Substitutions in a minibinder against thymidylate kinase

The starting design was a 93-residue minibinder of four helices, modelled with its first and third helices making most of the contact with a bacterial thymidylate kinase. Every structure and binding effect described here was computed rather than measured.

Target sequence: MQRLLLTLEGIEGSGKSTQAQRLKAFLDSRGIPSILTREPGGSPLGERIREMILTPGKEPLTPEAEVLLFLAARAQHVRRIIGPALDKGEVVICDRFTDATLAYQGGNGTISDELLRSLNRWATGAISPTRTYLIDVPVDVGLARAKRRRAQSAPDRFESEGAPFFEAVRKRYLEIARSESERFVVLRGTDPEEVVAHQIQKDVDSLLSGRTHNPSR

Starting design: MSFFLEFGMDEDYSEEELEKLYEKAKQAHENLVKAAEANALSPEILIAKINAQHALLFFIYESTKSEKLKKKLKELFKSFAKLLKEMKERAAQ

Co-folded model of the target and the binder:
Amino acid sequence: MQRLLLTLEGIEGSGKSTQAQRLKAFLDSRGIPSILTREPGGSPLGERIREMILTPGKEPLTPEAEVLLFLAARAQHVRRIIGPALDKGEVVICDRFTDATLAYQGGNGTISDELLRSLNRWATGAISPTRTYLIDVPVDVGLARAKRRRAQSAPDRFESEGAPFFEAVRKRYLEIARSESERFVVLRGTDPEEVVAHQIQKDVDSLLSGRTHNPSR
Amino acid sequence: MSFFLEFGMDEDYSEEELEKLYEKAKQAHENLVKAAEANALSPEILIAKINAQHALLFFIYESTKSEKLKKKLKELFKSFAKLLKEMKERAAQ
Repeated sequence: MQRLLLTLEGIEGSGKSTQAQRLKAFLDSRGIPSILTREPGGSPLGERIREMILTPGKEPLTPEAEVLLFLAARAQHVRRIIGPALDKGEVVICDRFTDATLAYQGGNGTISDELLRSLNRWATGAISPTRTYLIDVPVDVGLARAKRRRAQSAPDRFESEGAPFFEAVRKRYLEIARSESERFVVLRGTDPEEVVAHQIQKDVDSLLSGRTHNPSR
Repeated sequence: MSFFLEFGMDEDYSEEELEKLYEKAKQAHENLVKAAEANALSPEILIAKINAQHALLFFIYESTKSEKLKKKLKELFKSFAKLLKEMKERAAQ
């Protein structure tokens, strides 16, 4: 049985997490064993590492230490959660994975893209995504959605000053998708939520049919 | 920092924690000024780091109920904007 690791990617406000939840519900409704997971986390070690990275402490973490801690969490998550689920024939849905690390951590001088890719391969071992669903939105749309979700109503110039970071992340996601076009499905996150969900479900159905109709290799 | 923008923005932070994030951003500004003066990093890399700080400041501003903290954030944002303008001028050379 083909191992299916399905990852969802996108910037803030893209609808990525909603689509991950819809895909989980779809698989449940079809009686297909599956898990929905996230990073960092999923394991006791990973949750402790998440706290270390995200909680301001007395001793500030250097950028290099942050990357190494996160990779430790990933190595644990893959071997204790993702791998075992795949071995049992479960579909694994992961809300962000190695592509998010490249998109968010790349291009800022902390670590070269080449080294980061090598460390990701080492951390994940033989586990790699079967498909990656990139929910792509213009940054202004994503930021506007995030603002409404937080119930902040007052527009000001402060919002526009935050956009360049997310523009860079979006560009890096699209570059990755272009370079790995067989693995990536790029979806228009401005389309209705149900339309995006249906497109993902259709692609997942084709992957599930291939498990039963193309038994080779 | 970049992991915070990837994962931490979905978390609920107390006002005390938001103050700590502000102090972290303030220290980051001091460090980036020093790096720029020493020519330790390219202007392009410094611009990328400043853009990440702007996103963090925006998050803190949207999250806090403290008007005092909002005023401090606006001042720190002005300081980052000045550095950003300088780095963009260097990058254009």

In the binder's first helix, Phe3, Phe4 and Phe7 lay against a surface that included target Ile53, Leu54 and Phe70. The second helix passed target Pro56 and Glu66. The third ran from target Asn108 and Gly109 across Phe165 and Phe166 to Phe158, where the fourth joined it. Each variant was made from the best design so far and compared with it, and only predicted improvements were carried forward.

The first variant changed binder Ile45 to Asn and Ala48 to Tyr, residues that had rested on target Gly109 and Asn108, respectively. The predicted result was a severe deterioration in binding. No reliable pose emerged. Added polarity or added bulk may have spoiled the close approach to this loop.

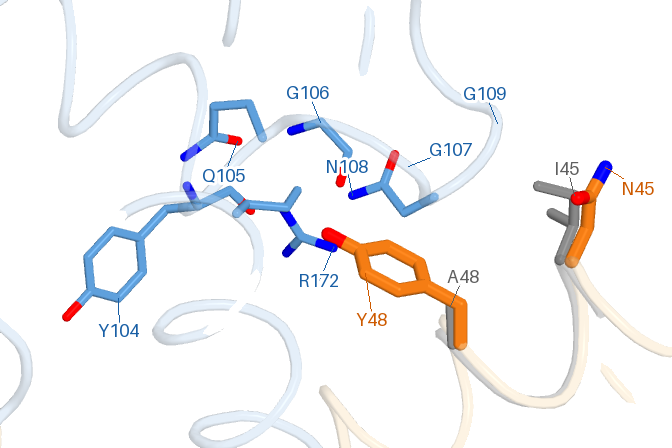
Ile45 to Asn and Ala48 to Tyr, laid onto the earlier pose, with old side chains in gray, new ones in orange and target residues, including Asn108 and Gly109, in blue. The close-ups each come from a single predicted structure, whose polar contacts are dashed; some don't hold up in repeat predictions, and the text doesn't count them.

Ile45 to Asn was next paired with Leu57 to Lys. The isoleucine had touched target Gly109, while the leucine had only grazed target Phe158. With both introduced, the computed verdict was serious impairment. The binder could not be placed with confidence. Suspicion fell on the recurring Asn45, although it was never tested alone.

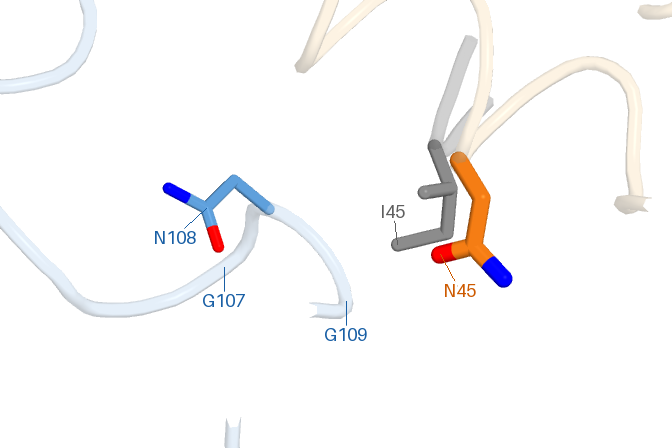
Ile45 to Asn, laid onto the earlier pose beside target Gly107, Asn108 and Gly109.

Another variant combined Glu62 to Ile with Phe77 to Arg. Glu62 had brushed target Lys147 and Arg150, and Phe77 had lain against target Phe158 and Glu161. According to the structural model, the pair greatly increased binding, and both were kept. Ile62 packed against target Ala146, Lys147 and Arg150, with a backbone hydrogen bond to Gln152. Arg77 retained the old contacts and formed a salt bridge to target Glu161, despite the like charge of nearby Arg157. Binder Phe58 also reached target Leu143 and Ala154. Better packing, the new charge pair or both could have been responsible.

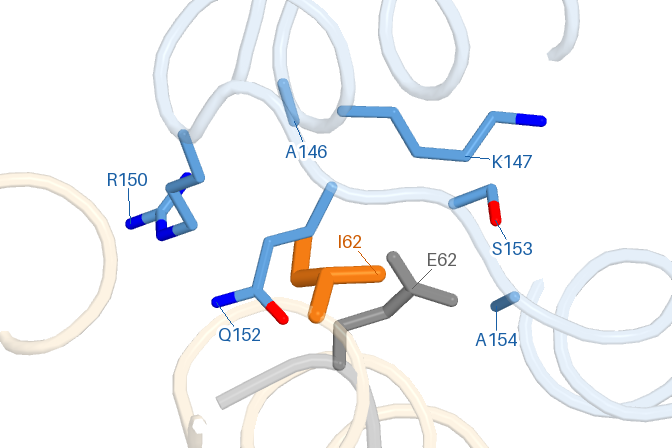
Glu62 to Ile among target Ala146, Lys147, Arg150 and Gln152.

Binder Leu73, which leaned on target Phe158, was changed to Val. Following this substitution, the design was predicted to bind far more weakly. Its pose was uncertain. Valine is shorter and less favorable in helices, so it may have supported the packing around that ring poorly.

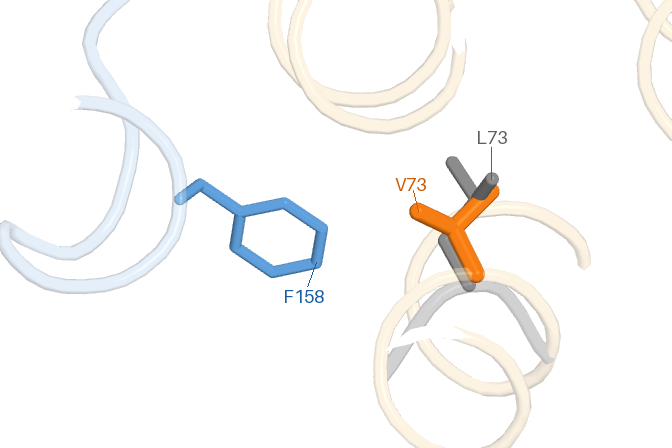
Leu73 to Val, superimposed on the earlier pose next to target Phe158.

His54 to Asn altered a third-helix residue that lay against target Glu161. The upshot was a steep fall in modelled binding. No dependable complex was obtained. Asparagine can still form hydrogen bonds, which suggested that the size or shape of the histidine ring mattered.

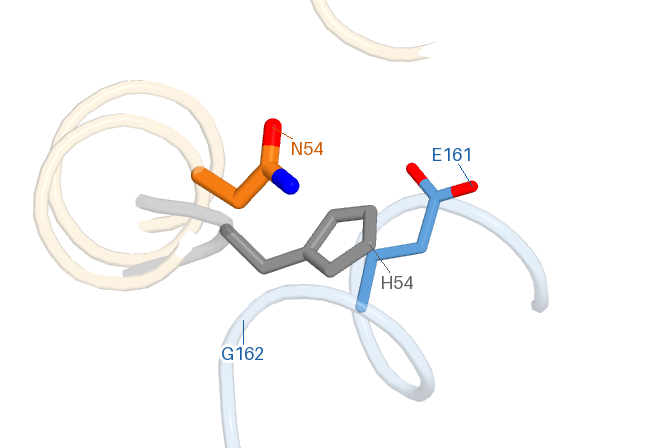
His54 to Asn near target Glu161 and Gly162.

Asp10 to Tyr was made together with Ala55 to Gln. Asp10 had formed a salt bridge with target Lys16 close to Glu12, and Ala55 had sat against target Phe165 and Phe166. Once these were introduced, the prediction was of greatly impaired binding. The new contacts could not be established, but a lost charge pair and crowding of the aromatic patch were both plausible causes.

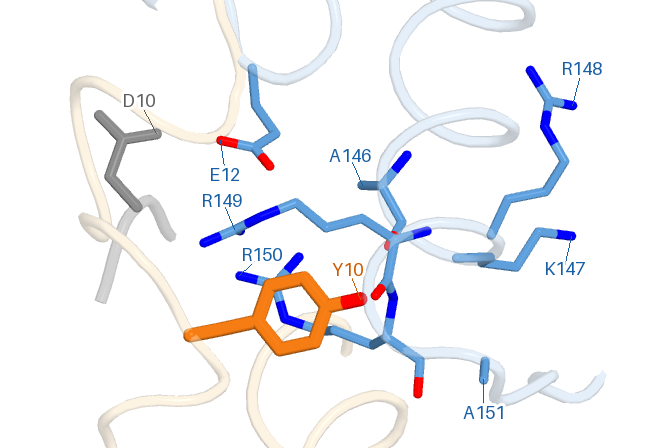
Asp10 to Tyr, laid onto the earlier pose near target Glu12, Arg149 and Arg150.

Ala52 to Trp was combined with Leu73 to Val, at positions touching target Phe165 and Phe158, respectively. In the model, this sharply decreased binding. Both new side chains kept those partners, and binder Glu11 gained a backbone hydrogen bond to target Arg150. However, binder Phe3 lost target Thr101 and Gln105, and binder Leu57 lost target Phe158. Since Val73 had been damaging alone, the tryptophan's effect remained unclear.

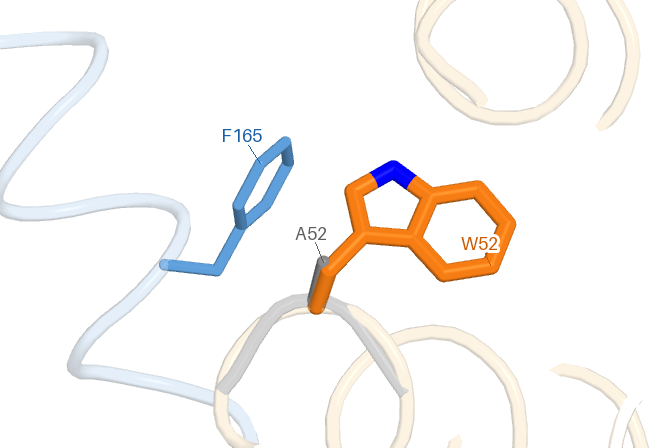
Ala52 to Trp against target Phe165.

The next variant changed Glu6 to Arg and Ala92 to Lys. Glu6 had rested on target Tyr104, whereas Ala92 had no consistent partner. Following these substitutions, the binder was expected to bind more strongly, and both were retained. Arg6 lay against target Phe70, Arg96, Ala100 and Tyr104 and hydrogen-bonded to Thr101 and the Phe97 backbone, while its own backbone bonded to Arg96. These gains may have outweighed repulsion from target Arg74 and Arg96. Lys92 made no lasting contact, so Arg6 was the likelier contributor, though neither was isolated.

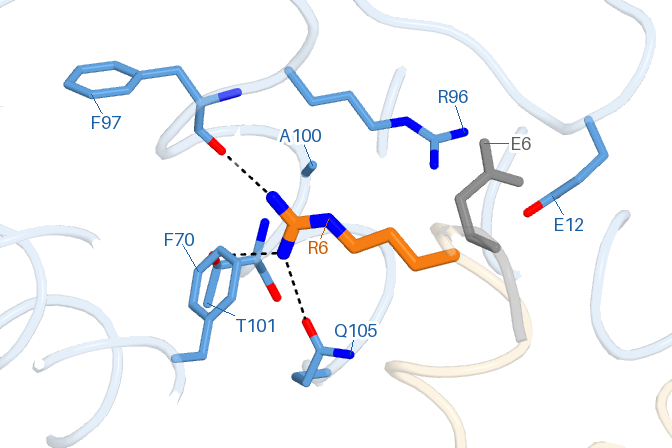
Glu6 to Arg among target Phe70, Arg96, Phe97, Ala100 and Thr101.

Leu73 to Trp revisited the binder's contact with target Phe158. The computed outcome was much poorer binding, with no trustworthy pose. Because both a smaller and a larger hydrophobic residue had fared badly, the position seemed to depend on leucine's particular shape.

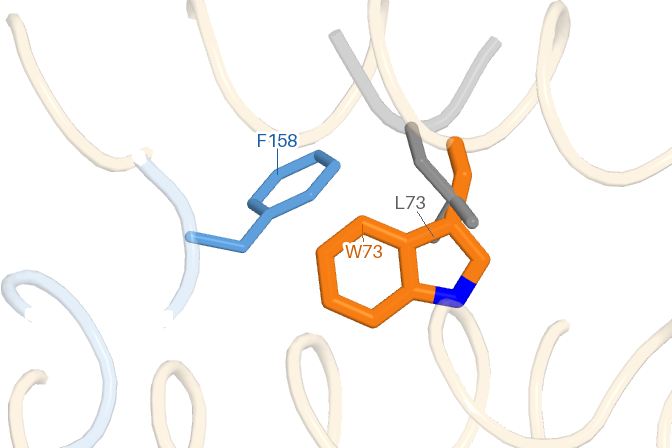
Leu73 to Trp beside target Phe158.

Binder Ser63, hydrogen-bonded to target Arg150, was changed to Ala. With alanine in place, the predicted verdict was severe impairment. Ala63 held no consistent contact, and binder Phe59 also parted from that arginine. The serine hydroxyl may have held the flexible arginine where the phenylalanine could pack against it.

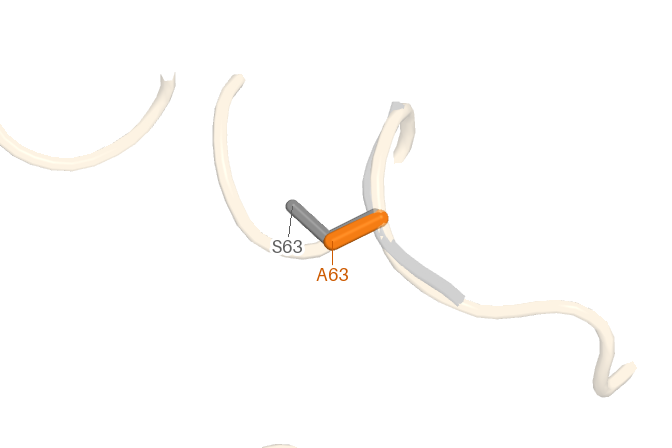
Ser63 to Ala, with the old binder laid onto the new pose and no target residue near enough to draw.

Met9 to Phe was paired with Ala55 to Val. Met9 had touched target Glu12 and Phe166, with backbone hydrogen bonds to Arg149 and Arg150, and Ala55 had faced target Phe165 and Phe166. The structural model indicated a large decrease in binding. It gave no secure placement. A rigid ring in place of flexible methionine, or a branched group in place of a methyl, may have fitted poorly.

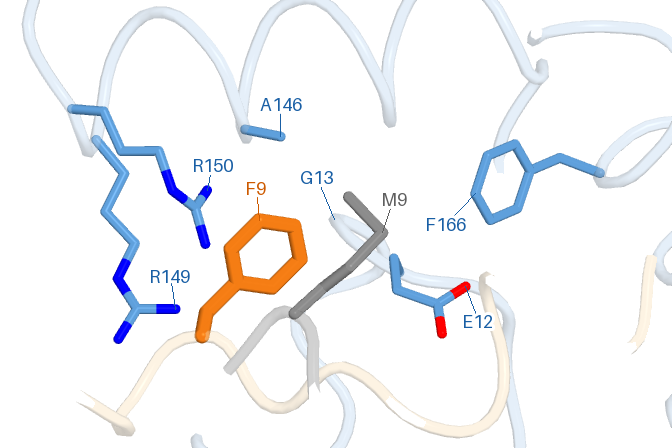
Met9 to Phe, superimposed on the earlier pose among target Glu12, Arg149, Arg150 and Phe166.

Tyr13 to Asn replaced a binder loop residue that lay on target Pro56 and hydrogen-bonded to the backbone of Leu54. After the change, predicted binding was far weaker. The pose was unresolved, but asparagine was probably too short to reproduce either interaction.

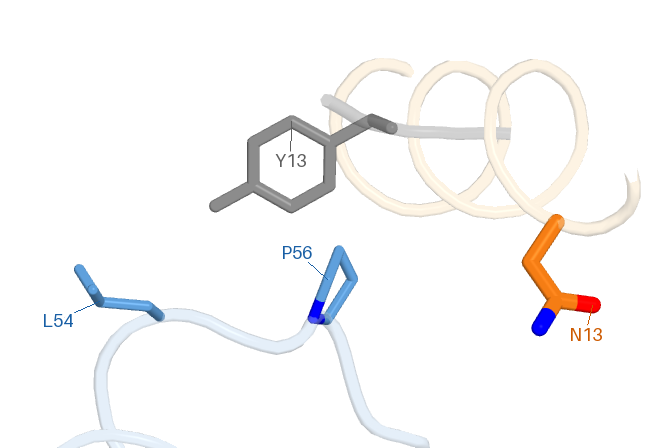
Tyr13 to Asn, laid onto the earlier pose by target Leu54 and Pro56.

Met9 to His came with Ile62 to Val. The methionine had packed against target Glu12 and Phe166, and the isoleucine against target Ala146, Lys147 and Arg150. The modelled result was a major deterioration in binding, without a credible pose. Position 9 may again have resisted a ring, or valine may have covered too little surface, but the effects could not be separated.

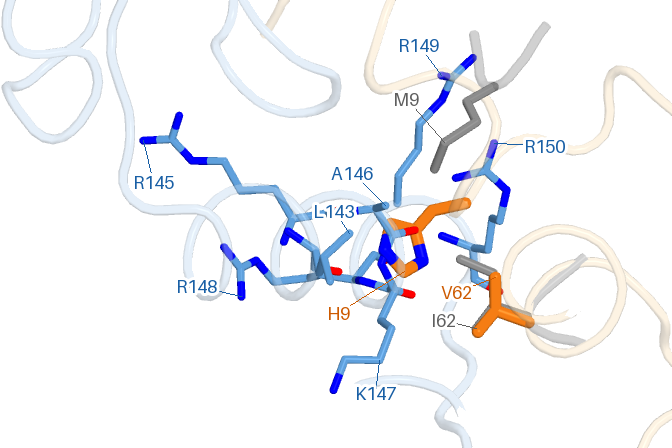
Met9 to His and Ile62 to Val, laid onto the earlier pose near target Ala146, Lys147, Arg149 and Arg150.

Ile45 to Thr was joined with Phe58 to Ile. Ile45 had met target Gly109, while Phe58 had nestled among target Leu143, Lys147, Ala154, Phe158 and Glu159. When both were introduced, computed binding was badly impaired. No convincing arrangement was found. Losing the broad ring was a plausible cause, although position 45 had also changed.

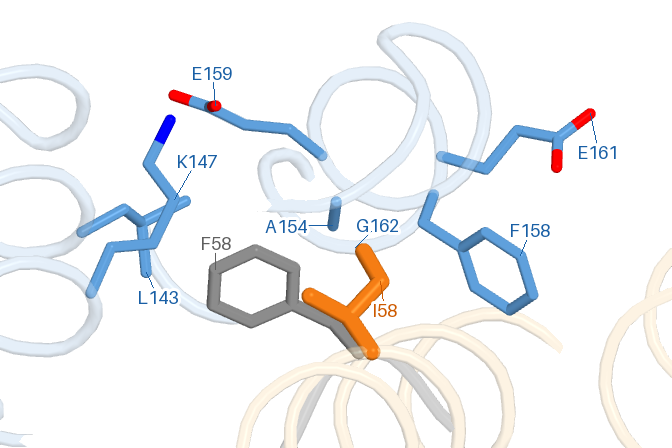
Phe58 to Ile, superimposed on the earlier pose among target Leu143, Lys147, Ala154, Phe158 and Glu159.

Asn51 to Asp accompanied Phe59 to Val. Asn51 had skimmed target Glu161, Pro164 and Phe165, and Phe59 had lain along target Arg150. According to the model, binding decreased greatly. With the pose undetermined, repulsion from the glutamate and lost packing against the arginine were only possibilities.

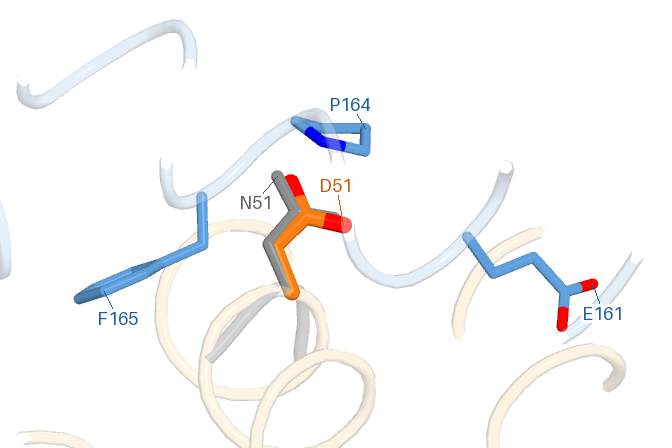
Asn51 to Asp, laid onto the earlier pose near target Glu161, Pro164 and Phe165.

Binder Met1, whose backbone hydrogen-bonded to target Glu66, was changed to Arg. Following this substitution, the design was expected to bind much more weakly. It had no reliable pose, and the earlier contact did not explain the result, since arginine offers the same backbone.

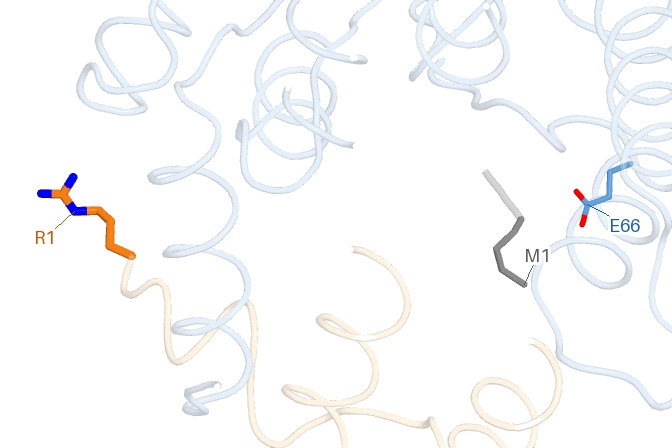
Met1 to Arg, laid onto the earlier pose beside target Glu66.

Leu21 to Lys altered a second-helix residue that rested on target Pro56. The predicted consequence was a large loss of binding. The binder's placement was uncertain. A charged side chain probably suited the nonpolar proline ring poorly, and may also have disturbed the binder's own packing.

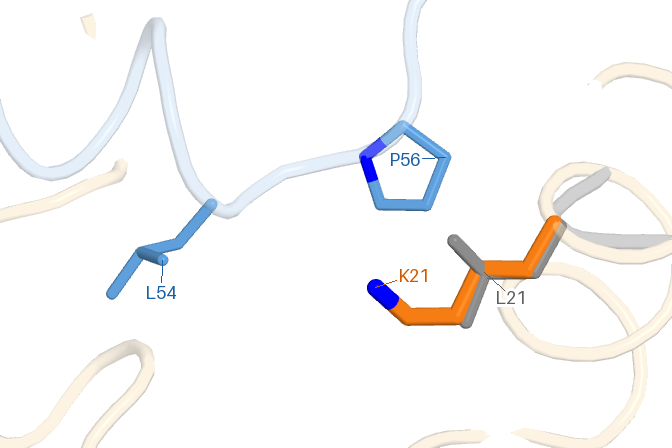
Leu21 to Lys, superimposed on the earlier pose by target Leu54 and Pro56.

Lys74 to Asp reversed the charge of a fourth-helix residue that touched target Phe158. With aspartate introduced, the computed verdict was improved binding, and the substitution was kept. Asp74 still met the same ring. Elsewhere, binder Asp10 gained a salt bridge to target Lys16 and a hydrogen bond to Ser17 while approaching the like-charged Glu12, and binder Arg6 lost its packing against target Arg96. The local contact did not explain the gain, though pairing with binder Arg77, one turn away, might have steadied the helix.

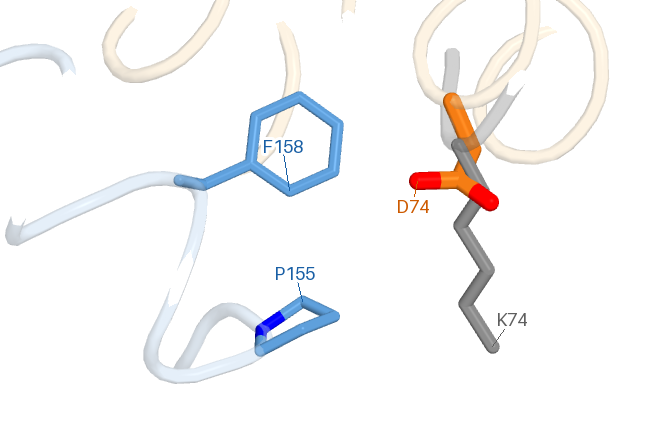
Lys74 to Asp near target Pro155 and Phe158.

The best design overall carried Glu6 to Arg, Glu62 to Ile, Lys74 to Asp, Phe77 to Arg and Ala92 to Lys, and was predicted to bind far better than the starting design.

Final design: MSFFLRFGMDEDYSEEELEKLYEKAKQAHENLVKAAEANALSPEILIAKINAQHALLFFIYISTKSEKLKKKLDELRKSFAKLLKEMKERAKQ

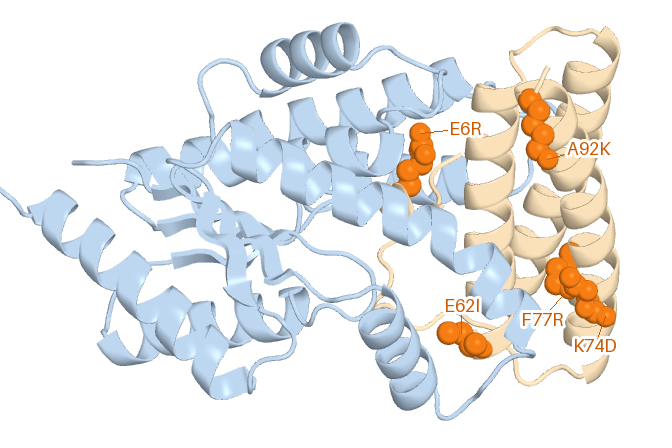
The whole final complex, with the target in pale blue, the binder in pale orange and side chains that differ from the start as orange spheres.

In the final model, the first helix sat differently. Binder Arg6 lay against target Ile53, while binder Phe4 and Leu5 occupied the region around target Arg96, Thr101 and Tyr104. The earlier contacts of Arg6 were therefore only a tentative explanation of its role.

Taken together, the predictions favored a binder that closely covered target Phe158, Phe165 and Phe166. Binder Leu57, Phe58, Tyr61 and Leu73 surrounded the first ring, and the small Ala52 and Ala55 left room for the others. Against the target stretch from Ala146 to Arg150, the favored design offered hydrophobic Phe59 and Ile62 and the hydroxyl of Ser63. It also matched charges, placing Arg77 opposite target Glu161 and Asp10 opposite target Lys16, and it preferred aspartate to lysine at binder position 74.

The clearest predicted penalties came from single substitutions in the binder: resizing Leu73, removing the Ser63 hydroxyl, trading the ring of Tyr13 or His54 for an amide, and putting a positive side chain in place of Met1 or Leu21. Less directly, because the substitutions came in pairs, the predictions discouraged polar residues at position 45, rings at position 9 and added bulk at positions 48 and 55.